The target is a D-aminoacyl-tRNA deacylase from an opisthokont, an enzyme that frees tRNAs wrongly charged with D-amino acids. The binder is a 66-residue miniprotein. No binding was measured: the structures and the outcomes alike are computed by a structure prediction model.

Target sequence: MRAVIQRVLGASVSVDGQVISSIGKGLLVLVGIDRYDEPPDRALILKKILSAKLFDDQDGGSWKRSVKDIDGEVLCVSQFTLFANFKGAKPDFHESMSTIPGSAYYHAFLDEIRSAYIPERIKDGRFGAMMQVSLTNDASYIFISTSSSLSILDESTSS

Starting design: MKLRFRIGDSEWEAELTEDGFVYIYRVDRPGSFIVYVDSDDDDLLRDAVASHQALNGAPVTLEEIQ

Predicted structure:
Amino acid sequence: MRAVIQRVLGASVSVDGQVISSIGKGLLVLVGIDRYDEPPDRALILKKILSAKLFDDQDGGSWKRSVKDIDGEVLCVSQFTLFANFKGAKPDFHESMSTIPGSAYYHAFLDEIRSAYIPERIKDGRFGAMMQVSLTNDASYIFISTSSSLSILDESTSS
Amino acid sequence: MKLRFRIGDSEWEAELTEDGFVYIYRVDRPGSFIVYVDSDDDDLLRDAVASHQALNGAPVTLEEIQ
Repeated sequence: MRAVIQRVLGASVSVDGQVISSIGKGLLVLVGIDRYDEPPDRALILKKILSAKLFDDQDGGSWKRSVKDIDGEVLCVSQFTLFANFKGAKPDFHESMSTIPGSAYYHAFLDEIRSAYIPERIKDGRFGAMMQVSLTNDASYIFISTSSSLSILDESTSS
Repeated sequence: MKLRFRIGDSEWEAELTEDGFVYIYRVDRPGSFIVYVDSDDDDLLRDAVASHQALNGAPVTLEEIQ
């Protein structure tokens, strides 16, 4: 199991032009599920997500607090392209878990991370849907991605 | 342990910590990073770079920094 974690001031998921989920300050987490993933794999990943010290303390000390320490939110989005292998111009996803077992695994992961934190602060997208993800990066990164195409827009600004 | 790589004209670094986090950032914007985690620790740094490439859709030239 893999995850890509982004520190955000806010994030949302849209399907067919409709926002279906959103968070404030916290983490955007793109989750990839391998075809051989077992329950210990997701337990390890959820622990890393919730314990990562990516937030500053009250005095501006860098990377002192976890998402739990700041009472932040977590938006999880399934992203099978994290296990992509490219063959010429066409991606190959044979290492990814198939749709039905992958959906069950992902929802078990969501149940477990909700239990390890606060259910109301764990949001998700729609598994298997074409999603657009919008975020405001805490370091001014902005990117929009979907399950079928991915781009990261880096707009760092310093003041 | 670090790996330097390129996406288009941008130069990137991936840094593996002792606790199994991989921090990925543009060399010119190190405060703006993403974090990669994997439940399999084999080739963690290379897998992190490959996953980042898949998200960006660009070729990667790998350069290891020792």

In the starting pose, binder strand 4 lies along a target strand, with Val35 and Val37 pairing backbone to backbone with target Ile5 and Ala3. At the end of that strand, binder Ser39 hydrogen-bonds to target Met1 and Asp41. Binder Phe21, Tyr23 and Phe33 cover a patch formed by target Lys48, Ala52, Leu54 and Trp63. Binder Asp38 and Asp47 form salt bridges with target Arg2, and helix 1 places Leu55 among target Val4, Leu30, Gln79 and Leu82. Each trial below changes the best design so far, called the parent.

## Trial 1: Tyr23Thr + Phe33Tyr

In the parent, Tyr23 on strand 3 and Phe33 in a loop both pack on target Leu54 and Trp63. The substitutions shrink the first side chain and add a hydroxyl to the second.

Against the target, the Tyr23Thr + Phe33Tyr variant is predicted to perform worse than the parent, which stays. Thr23 only grazes Trp63, and Tyr33 keeps Trp63 but loses Leu54. The likely reason is lost aromatic and nonpolar contact, though the two changes cannot be separated.

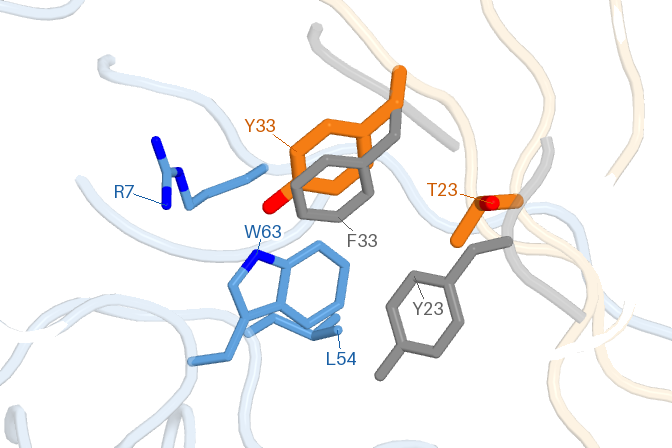
Close-up of Tyr23Thr and Phe33Tyr near target Arg7, Leu54 and Trp63, with old side chains gray, new ones orange and target residues blue. These views use one predicted model apiece and draw its polar contacts as dashes; only those that persist from model to model count as bonds in the text.

## Trial 2: Phe21Met + Arg29Gly + Ser39Lys

Phe21 packs on target Lys48 and Ala52, Arg29 forms a salt bridge with target Asp154, and Ser39 hydrogen-bonds to target Met1 and Asp41.

Phe21Met + Arg29Gly + Ser39Lys is expected to weaken the complex with the target, so the parent is kept. Met21 holds the old contacts and Gly29 makes none. Lys39 gains salt bridges with target Asp34, Asp37 and Asp41 but no longer packs on Ile45. The new charge pairs evidently do not make up for what the set loses, and no single change can be blamed.

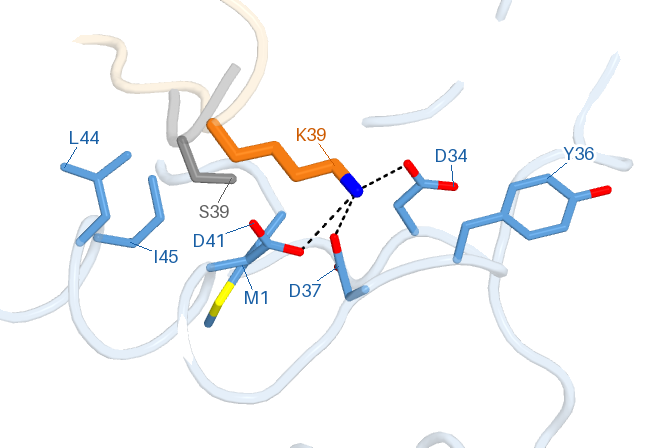
Close-up of Ser39Lys with target Met1, Asp34, Tyr36, Asp37, Asp41, Leu44 and Ile45.

## Trial 3: Ser32Asn

Ser32 sits in the loop before strand 4 and makes only slight contact with target Ala139 and Tyr141. Asparagine is larger and still polar.

Predicted affinity for Ser32Asn is flagged up, and the variant becomes the new parent. Asn32 now packs on Ala139, and neighboring Ile34 gains contact with target Gln6. The longer side chain probably fills space that serine left open; as a lone substitution, it can be credited with the gain.

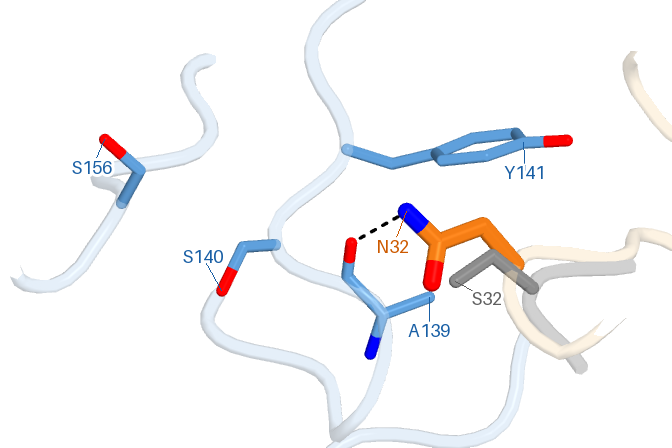
Close-up of Ser32Asn with target Ala139, Ser140, Tyr141 and Ser156.

## Trial 4: Tyr25Arg

Tyr25, on strand 3, has no steady contact with the target. The substitution replaces an aromatic ring with a positive charge.

Against the target, the Tyr25Arg variant is predicted to perform worse than the parent, which remains in place. Arg25 also makes no steady contact, while binder Arg29 gains packing on target Tyr141. The contacts do not explain the loss; an effect on the binder's own fold is possible but not shown.

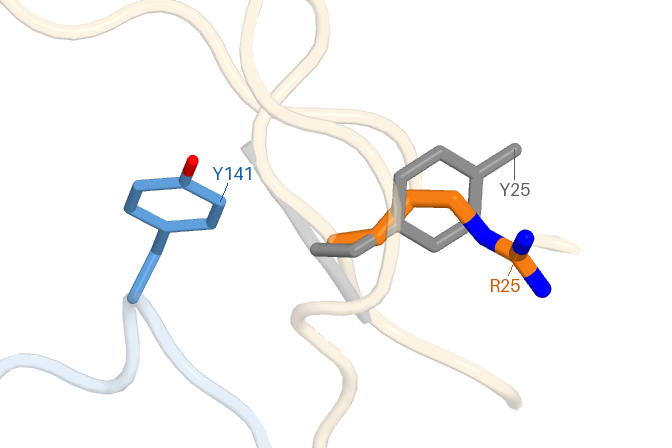
Close-up of Tyr25Arg, with target Tyr141 drawn.

## Trial 5: Phe21Arg + Ala54Leu

Phe21 packs on target Lys48 and Ala52, and Ala54, on helix 1, packs on target Phe86. One substitution brings in charge, the other bulk.

Phe21Arg + Ala54Leu is expected to weaken the complex with the target severely, and the parent stands. Arg21 merely brushes Trp63, Leu54 of the binder finds no steady partner, and contacts from Tyr23, Asp47 and Ser51 disappear. Placing a positive charge where a ring had covered Lys48 and Ala52 is a plausible cause, but the helix change may share the blame.

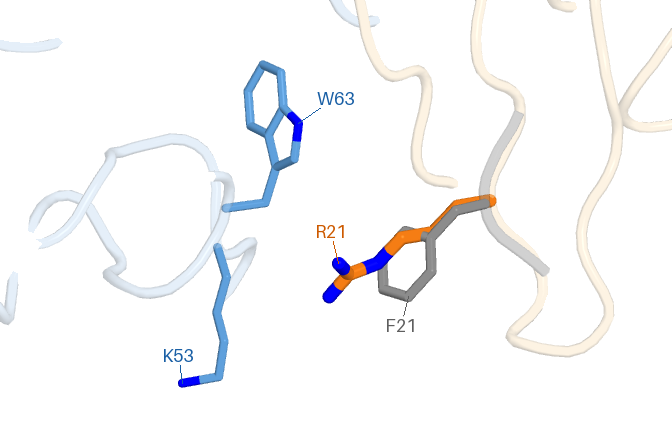
Close-up of Phe21Arg with target Lys53 and Trp63, the old binder laid onto the new pose.

## Trial 6: Phe21Met + Leu62Ile + Ile65Leu

Phe21 again covers target Lys48 and Ala52. Near the C-terminus, Leu62 packs on target Ile142 and Ile65 lightly touches target Ile144.

Predicted affinity for Phe21Met + Leu62Ile + Ile65Leu is flagged down, leaving the parent unchanged. Met21 preserves its contacts, but Ile62 and Leu65 make none that are steady, and binder Tyr36 trades its hydrogen bond to Arg2 for packing on Val4. Lost nonpolar contact at the C-terminal end may contribute.

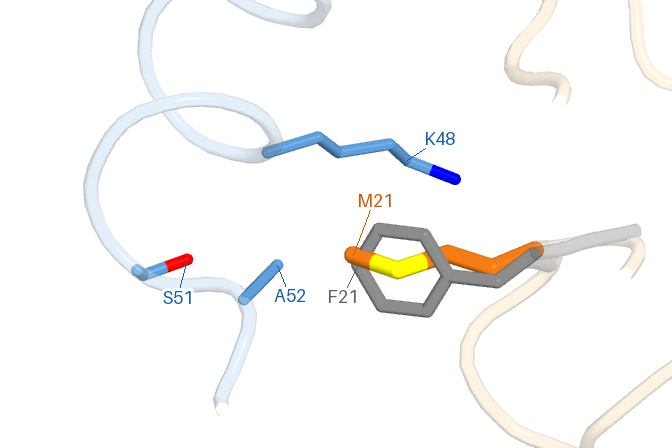
Close-up of Phe21Met with target Lys48, Ser51 and Ala52.

## Trial 7: Arg26His

Arg26, on strand 3, has no steady target contact. Histidine is smaller and less strongly charged.

Against the target, the Arg26His variant is predicted to perform worse than the parent, which is retained. His26 touches nothing steadily either, although the pose shifts. The contacts offer no explanation.

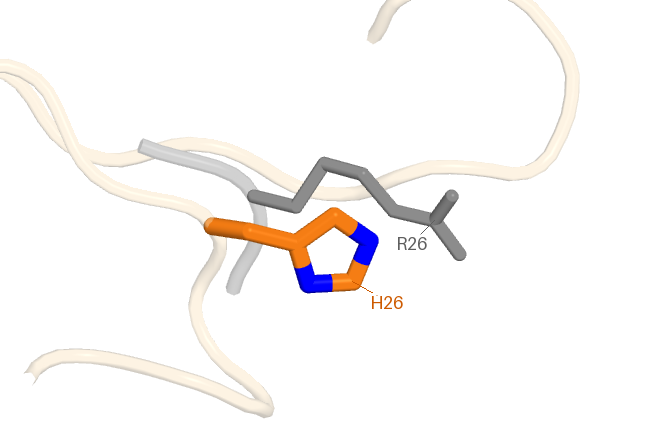
Close-up of Arg26His, where no target residue is near enough to be drawn.

## Trial 8: Arg26Leu + Leu55Thr

Arg26 remains without a steady partner, whereas Leu55, on helix 1, packs on target Val4, Leu30, Gln79 and Leu82.

Arg26Leu + Leu55Thr is expected to leave the complex with the target about unchanged, so the parent stays. Leu26 makes no steady contact, Thr55 only skims Thr81, and binder Asp47 loses its salt bridge with Arg2. So much lost contact would suggest a weaker complex; why the prediction holds level is unclear.

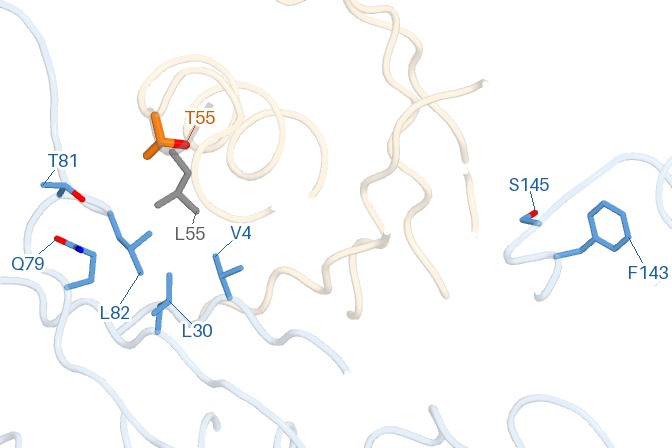
Close-up of Leu55Thr with target Val4, Leu30, Gln79, Thr81, Leu82, Phe143 and Ser145.

## Trial 9: Phe21Pro + Ala58Ser + Leu62Tyr

Phe21 packs on target Lys48 and Ala52, and Leu62 on target Ile142. Ala58, in a loop, has no steady contact.

Predicted affinity for Phe21Pro + Ala58Ser + Leu62Tyr is flagged down, and the parent is kept. None of the three new residues touches the target steadily, and Tyr23 loses Leu54, though the backbone of binder Asp38 gains a hydrogen bond to Lys48. Proline is probably too small to replace the ring at position 21, but the changes came together.

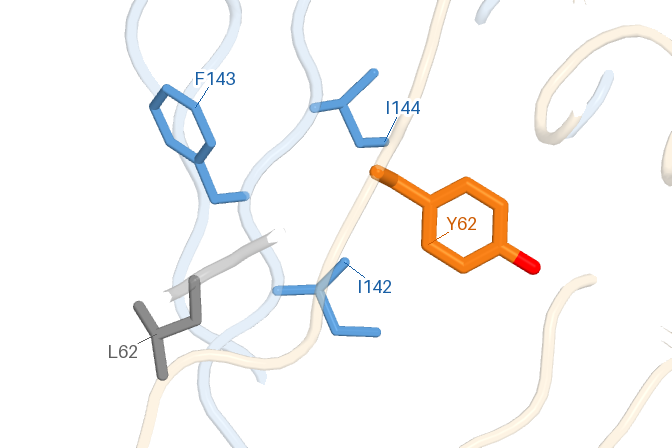
Close-up of Leu62Tyr with target Ile142, Phe143 and Ile144, the old binder laid onto the new pose.

## Trial 10: Tyr23Lys + Arg26Glu + Ser39Pro

Tyr23 packs on target Leu54 and Trp63, Ser39 hydrogen-bonds to target Met1 and Asp41, and Arg26 has no steady contact.

Against the target, the Tyr23Lys + Arg26Glu + Ser39Pro variant is predicted to perform far worse than the parent, which stays. The model does not settle on a reliable placement, so no new contacts can be read. Proline cannot offer serine's hydroxyl, and lysine lacks tyrosine's ring; either loss could matter.

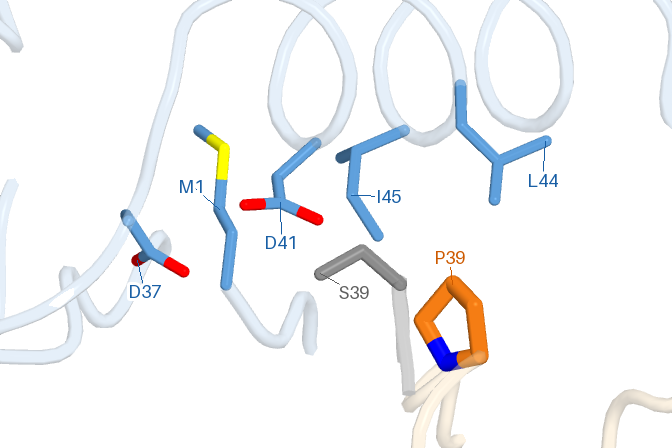
Close-up of Ser39Pro with target Met1, Asp37, Asp41, Leu44 and Ile45.

## Trial 11: Tyr23Leu + Phe33Trp + Ser39Val

Tyr23 and Phe33 share target Leu54 and Trp63, while Ser39 bonds to target Met1 and Asp41.

Tyr23Leu + Phe33Trp + Ser39Val is expected to weaken the complex with the target greatly, and the parent holds. Leu23 has no steady contact and Trp33 keeps only Trp63. Val39 packs on Met1, Asp41, Leu44 and Ile45 and retains the backbone pairing, but its side chain cannot hydrogen-bond to Asp41. That lost polarity is one likely factor among three changes.

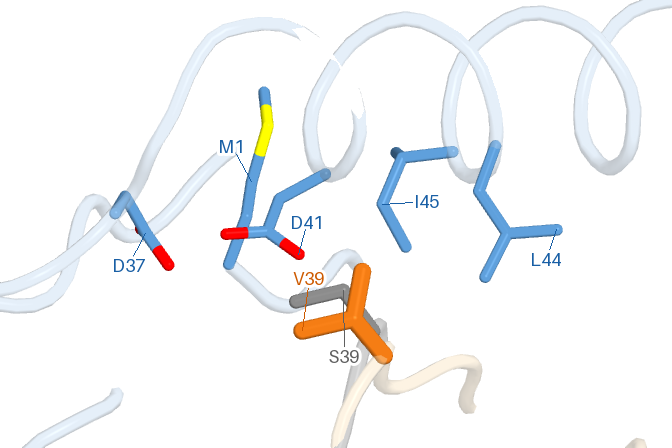
Close-up of Ser39Val with target Met1, Asp37, Asp41, Leu44 and Ile45.

## Trial 12: Phe33Pro + Ser51Val

Phe33 packs on target Leu54 and Trp63. Ser51, on helix 1, hydrogen-bonds through its side chain to the backbone of target Leu82.

Predicted affinity for Phe33Pro + Ser51Val is flagged up, and both substitutions enter the new parent. Pro33 still packs on Trp63, and Val51 moves to Arg2. The backbone of binder Gly31 gains a hydrogen bond to target Arg7, and Val35 packs on Ile5, while Tyr23 loses Leu54. The gains around the loop may outweigh the losses, but the two changes are not separated.

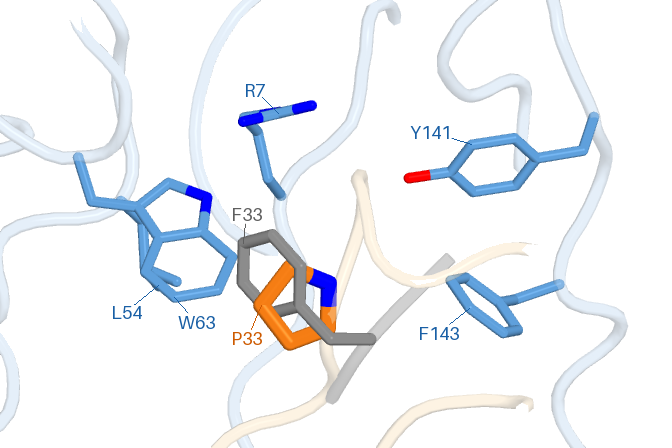
Close-up of Phe33Pro with target Arg7, Leu54, Trp63, Tyr141 and Phe143.

## Trial 13: Ser39Met + Gly57Met

Ser39 keeps its hydrogen bonds to target Met1 and Asp41, and Gly57, in a loop, has no steady contact.

Against the target, the Ser39Met + Gly57Met variant is predicted to perform far worse than the parent, which is unchanged. Met39 packs on Leu44, Ile45 and Lys48, and Met57 on Phe86, so nonpolar contact grows. The likely cost is the hydrogen bond to Asp41, though Gly57Met may also do harm.

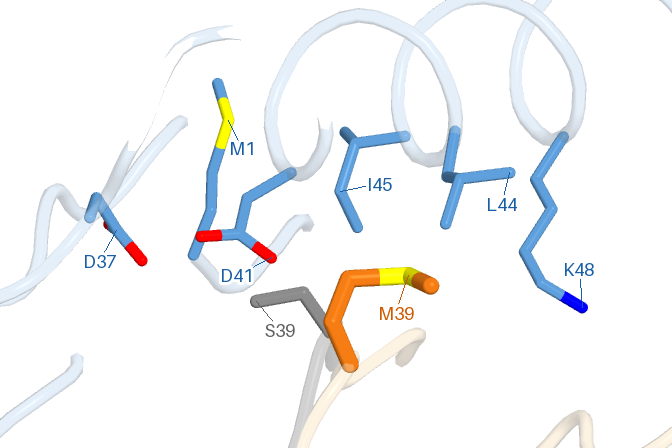
Close-up of Ser39Met with target Met1, Asp37, Asp41, Leu44, Ile45 and Lys48.

## Trial 14: Phe21Met + Arg29Gly + Asn32Ser

Phe21 packs on target Lys48 and Ala52, Arg29 on target Tyr141, and Asn32 lightly touches target Arg7, Asn137, Asp138 and Phe143.

Phe21Met + Arg29Gly + Asn32Ser is expected to leave the complex with the target about unchanged, so the parent remains. Met21 keeps its contacts, Gly29 makes none and Ser32 packs on Arg7. The backbone of Gly20 gains a hydrogen bond to Lys48 as that of Gly31 loses its bond to Arg7, perhaps balancing out.

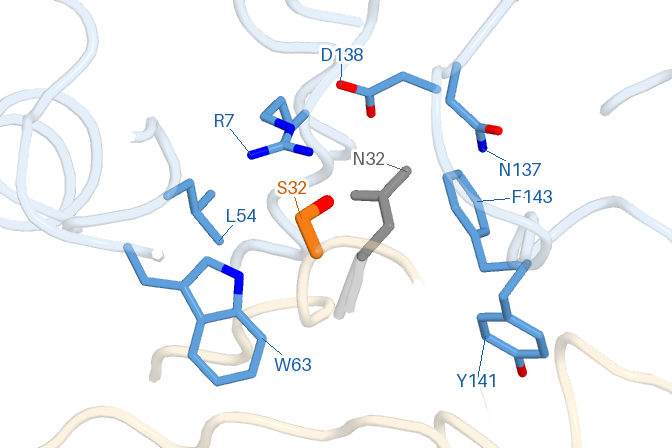
Close-up of Asn32Ser with target Arg7, Leu54, Trp63, Asn137, Asp138, Tyr141 and Phe143.

## Trial 15: Asp19Glu + Gly20Asp

The backbone of Asp19 hydrogen-bonds to target Lys48, which Gly20 just touches.

Predicted affinity for Asp19Glu + Gly20Asp is flagged flat, and the parent is kept. Glu19 preserves the backbone bond and Asp20 still only touches Lys48. The added negative charge forms no salt bridge with the lysine, which fits the lack of gain.

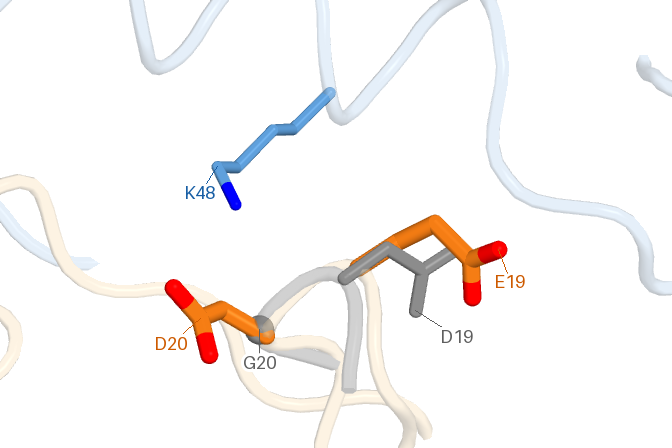
Close-up of Asp19Glu and Gly20Asp with target Lys48.

## Trial 16: Arg26Ser + Ser39Val + Asp47Tyr

Arg26 has no steady contact, Ser39 bonds to target Met1 and Asp41, and Asp47, on helix 1, forms a salt bridge with target Arg2.

Against the target, the Arg26Ser + Ser39Val + Asp47Tyr variant is predicted to perform worse than the parent, which stays. Ser26 is idle, Val39 gains nonpolar packing, and Tyr47 packs on Arg2 and Phe86. Lost polar and charged partners at Asp41 and Arg2 probably matter, in unknown proportion.

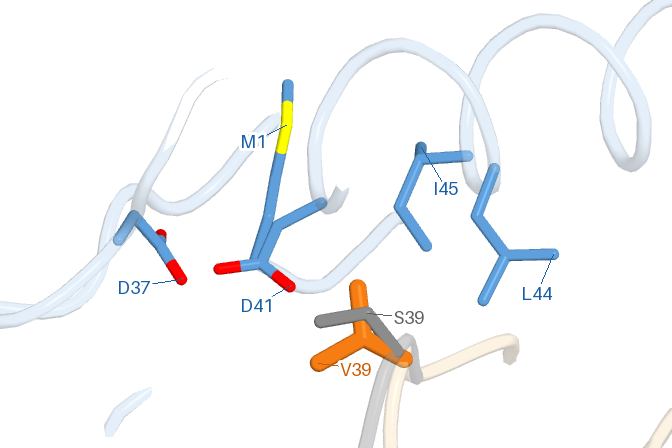
Close-up of Ser39Val with target Met1, Asp37, Asp41, Leu44 and Ile45.

## Trial 17: Arg29Asp + Tyr36Phe + Asp40Asn

Arg29 packs on target Tyr141. Tyr36, on strand 4, packs on and hydrogen-bonds to target Arg2, and Asp40 has no steady contact.

Arg29Asp + Tyr36Phe + Asp40Asn is expected to strengthen the complex with the target, and all three substitutions pass into the new parent. Phe36 packs on both Arg2 and Val4, Asp29 grazes Ala139, and Asn40 lightly meets Met1 and Asp41. Without its hydroxyl, the ring may suit nonpolar Val4 better, but no one change earns sole credit.

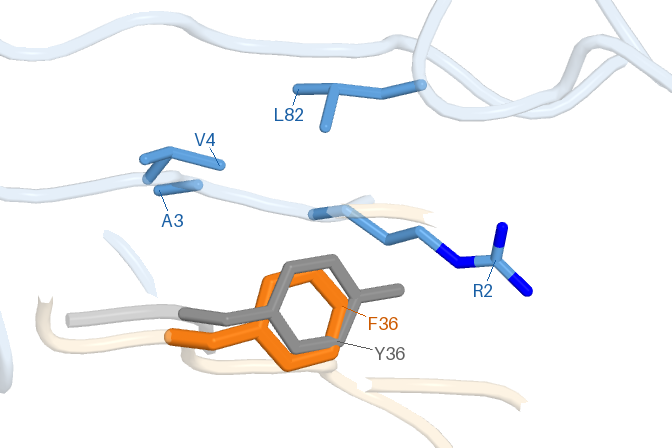
Close-up of Tyr36Phe with target Arg2, Ala3, Val4 and Leu82.

## Trial 18: Gly20Asp

In this parent, the backbone of Gly20 hydrogen-bonds to target Lys48.

Predicted affinity for Gly20Asp is flagged flat, and the parent stays. Asp20 loses the backbone bond and only skims Lys48. The opposite charges may offset part of that loss, although no salt bridge appears.

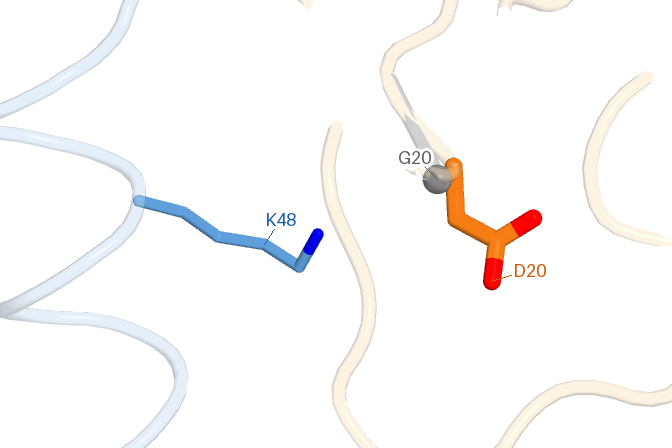
Close-up of Gly20Asp with target Lys48.

## Trial 19: Asp19Glu

The backbone of Asp19 hydrogen-bonds to target Lys48.

Against the target, the Asp19Glu variant is predicted to perform on par with the parent, which is kept. Glu19 makes the same backbone bond, and Pro33 gains packing on Leu54. Charge is conserved and the main contact does not depend on the side chain, which fits the small effect.

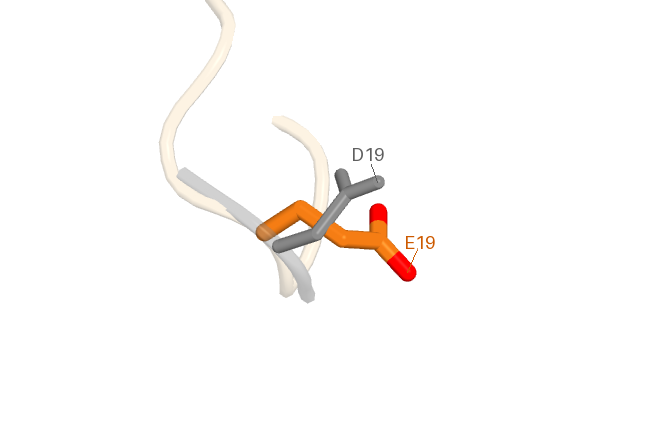
Close-up of Asp19Glu, where no target residue is near enough to be drawn.

## The best design and its lessons

The best design is the one from Trial 17, carrying Arg29Asp, Ser32Asn, Phe33Pro, Tyr36Phe, Asp40Asn and Ser51Val. It is predicted to bind far better than the start, with a confidently modelled interface.

Final design: MKLRFRIGDSEWEAELTEDGFVYIYRVDDPGNPIVFVDSNDDDLLRDAVAVHQALNGAPVTLEEIQ

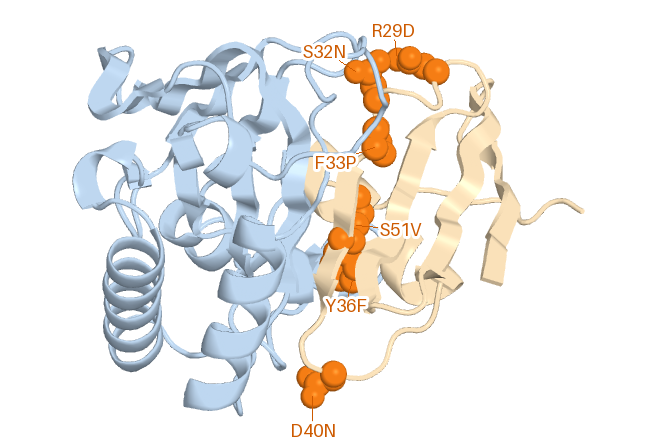
The whole final complex, with the target pale blue, the binder pale orange and the side chains that differ from the start shown as orange spheres.

The predictions favor a binder strand paired with target Ala3 and Ile5, where Val35 and Val37 also supply nonpolar contact; neither was varied. Position 39 favors a small polar residue that can reach Met1 and Asp41: lysine, proline, valine and methionine all appear only in losing sets, even when they add contacts.

Over Lys48, Ala52, Leu54 and Trp63, the predictions favor an aromatic residue at position 23, since threonine, lysine and leucine all fall in losing sets. At 21, phenylalanine is the safe choice; methionine keeps its contacts with mixed results, while arginine and proline accompany losses. Position 33 need not be aromatic, as proline belongs to a winning pair.

Asparagine at 32 helps on its own in the early parent, yet returning to serine within a later set costs nothing clear. Near Arg2 and Val4, phenylalanine at 36 is favored as part of a set, and Asp38 supplies a salt bridge to Arg2. Binder Arg46, a like charge close to Arg2, is a possible weak point.

What to avoid is trading Ser39's polar contacts for bulk, or the aromatic cover for charge. Nor are residues without contacts free to change: Tyr25Arg and Arg26His each lower the prediction alone. Positions 19 and 20 tolerate acidic substitutions but gain nothing from them.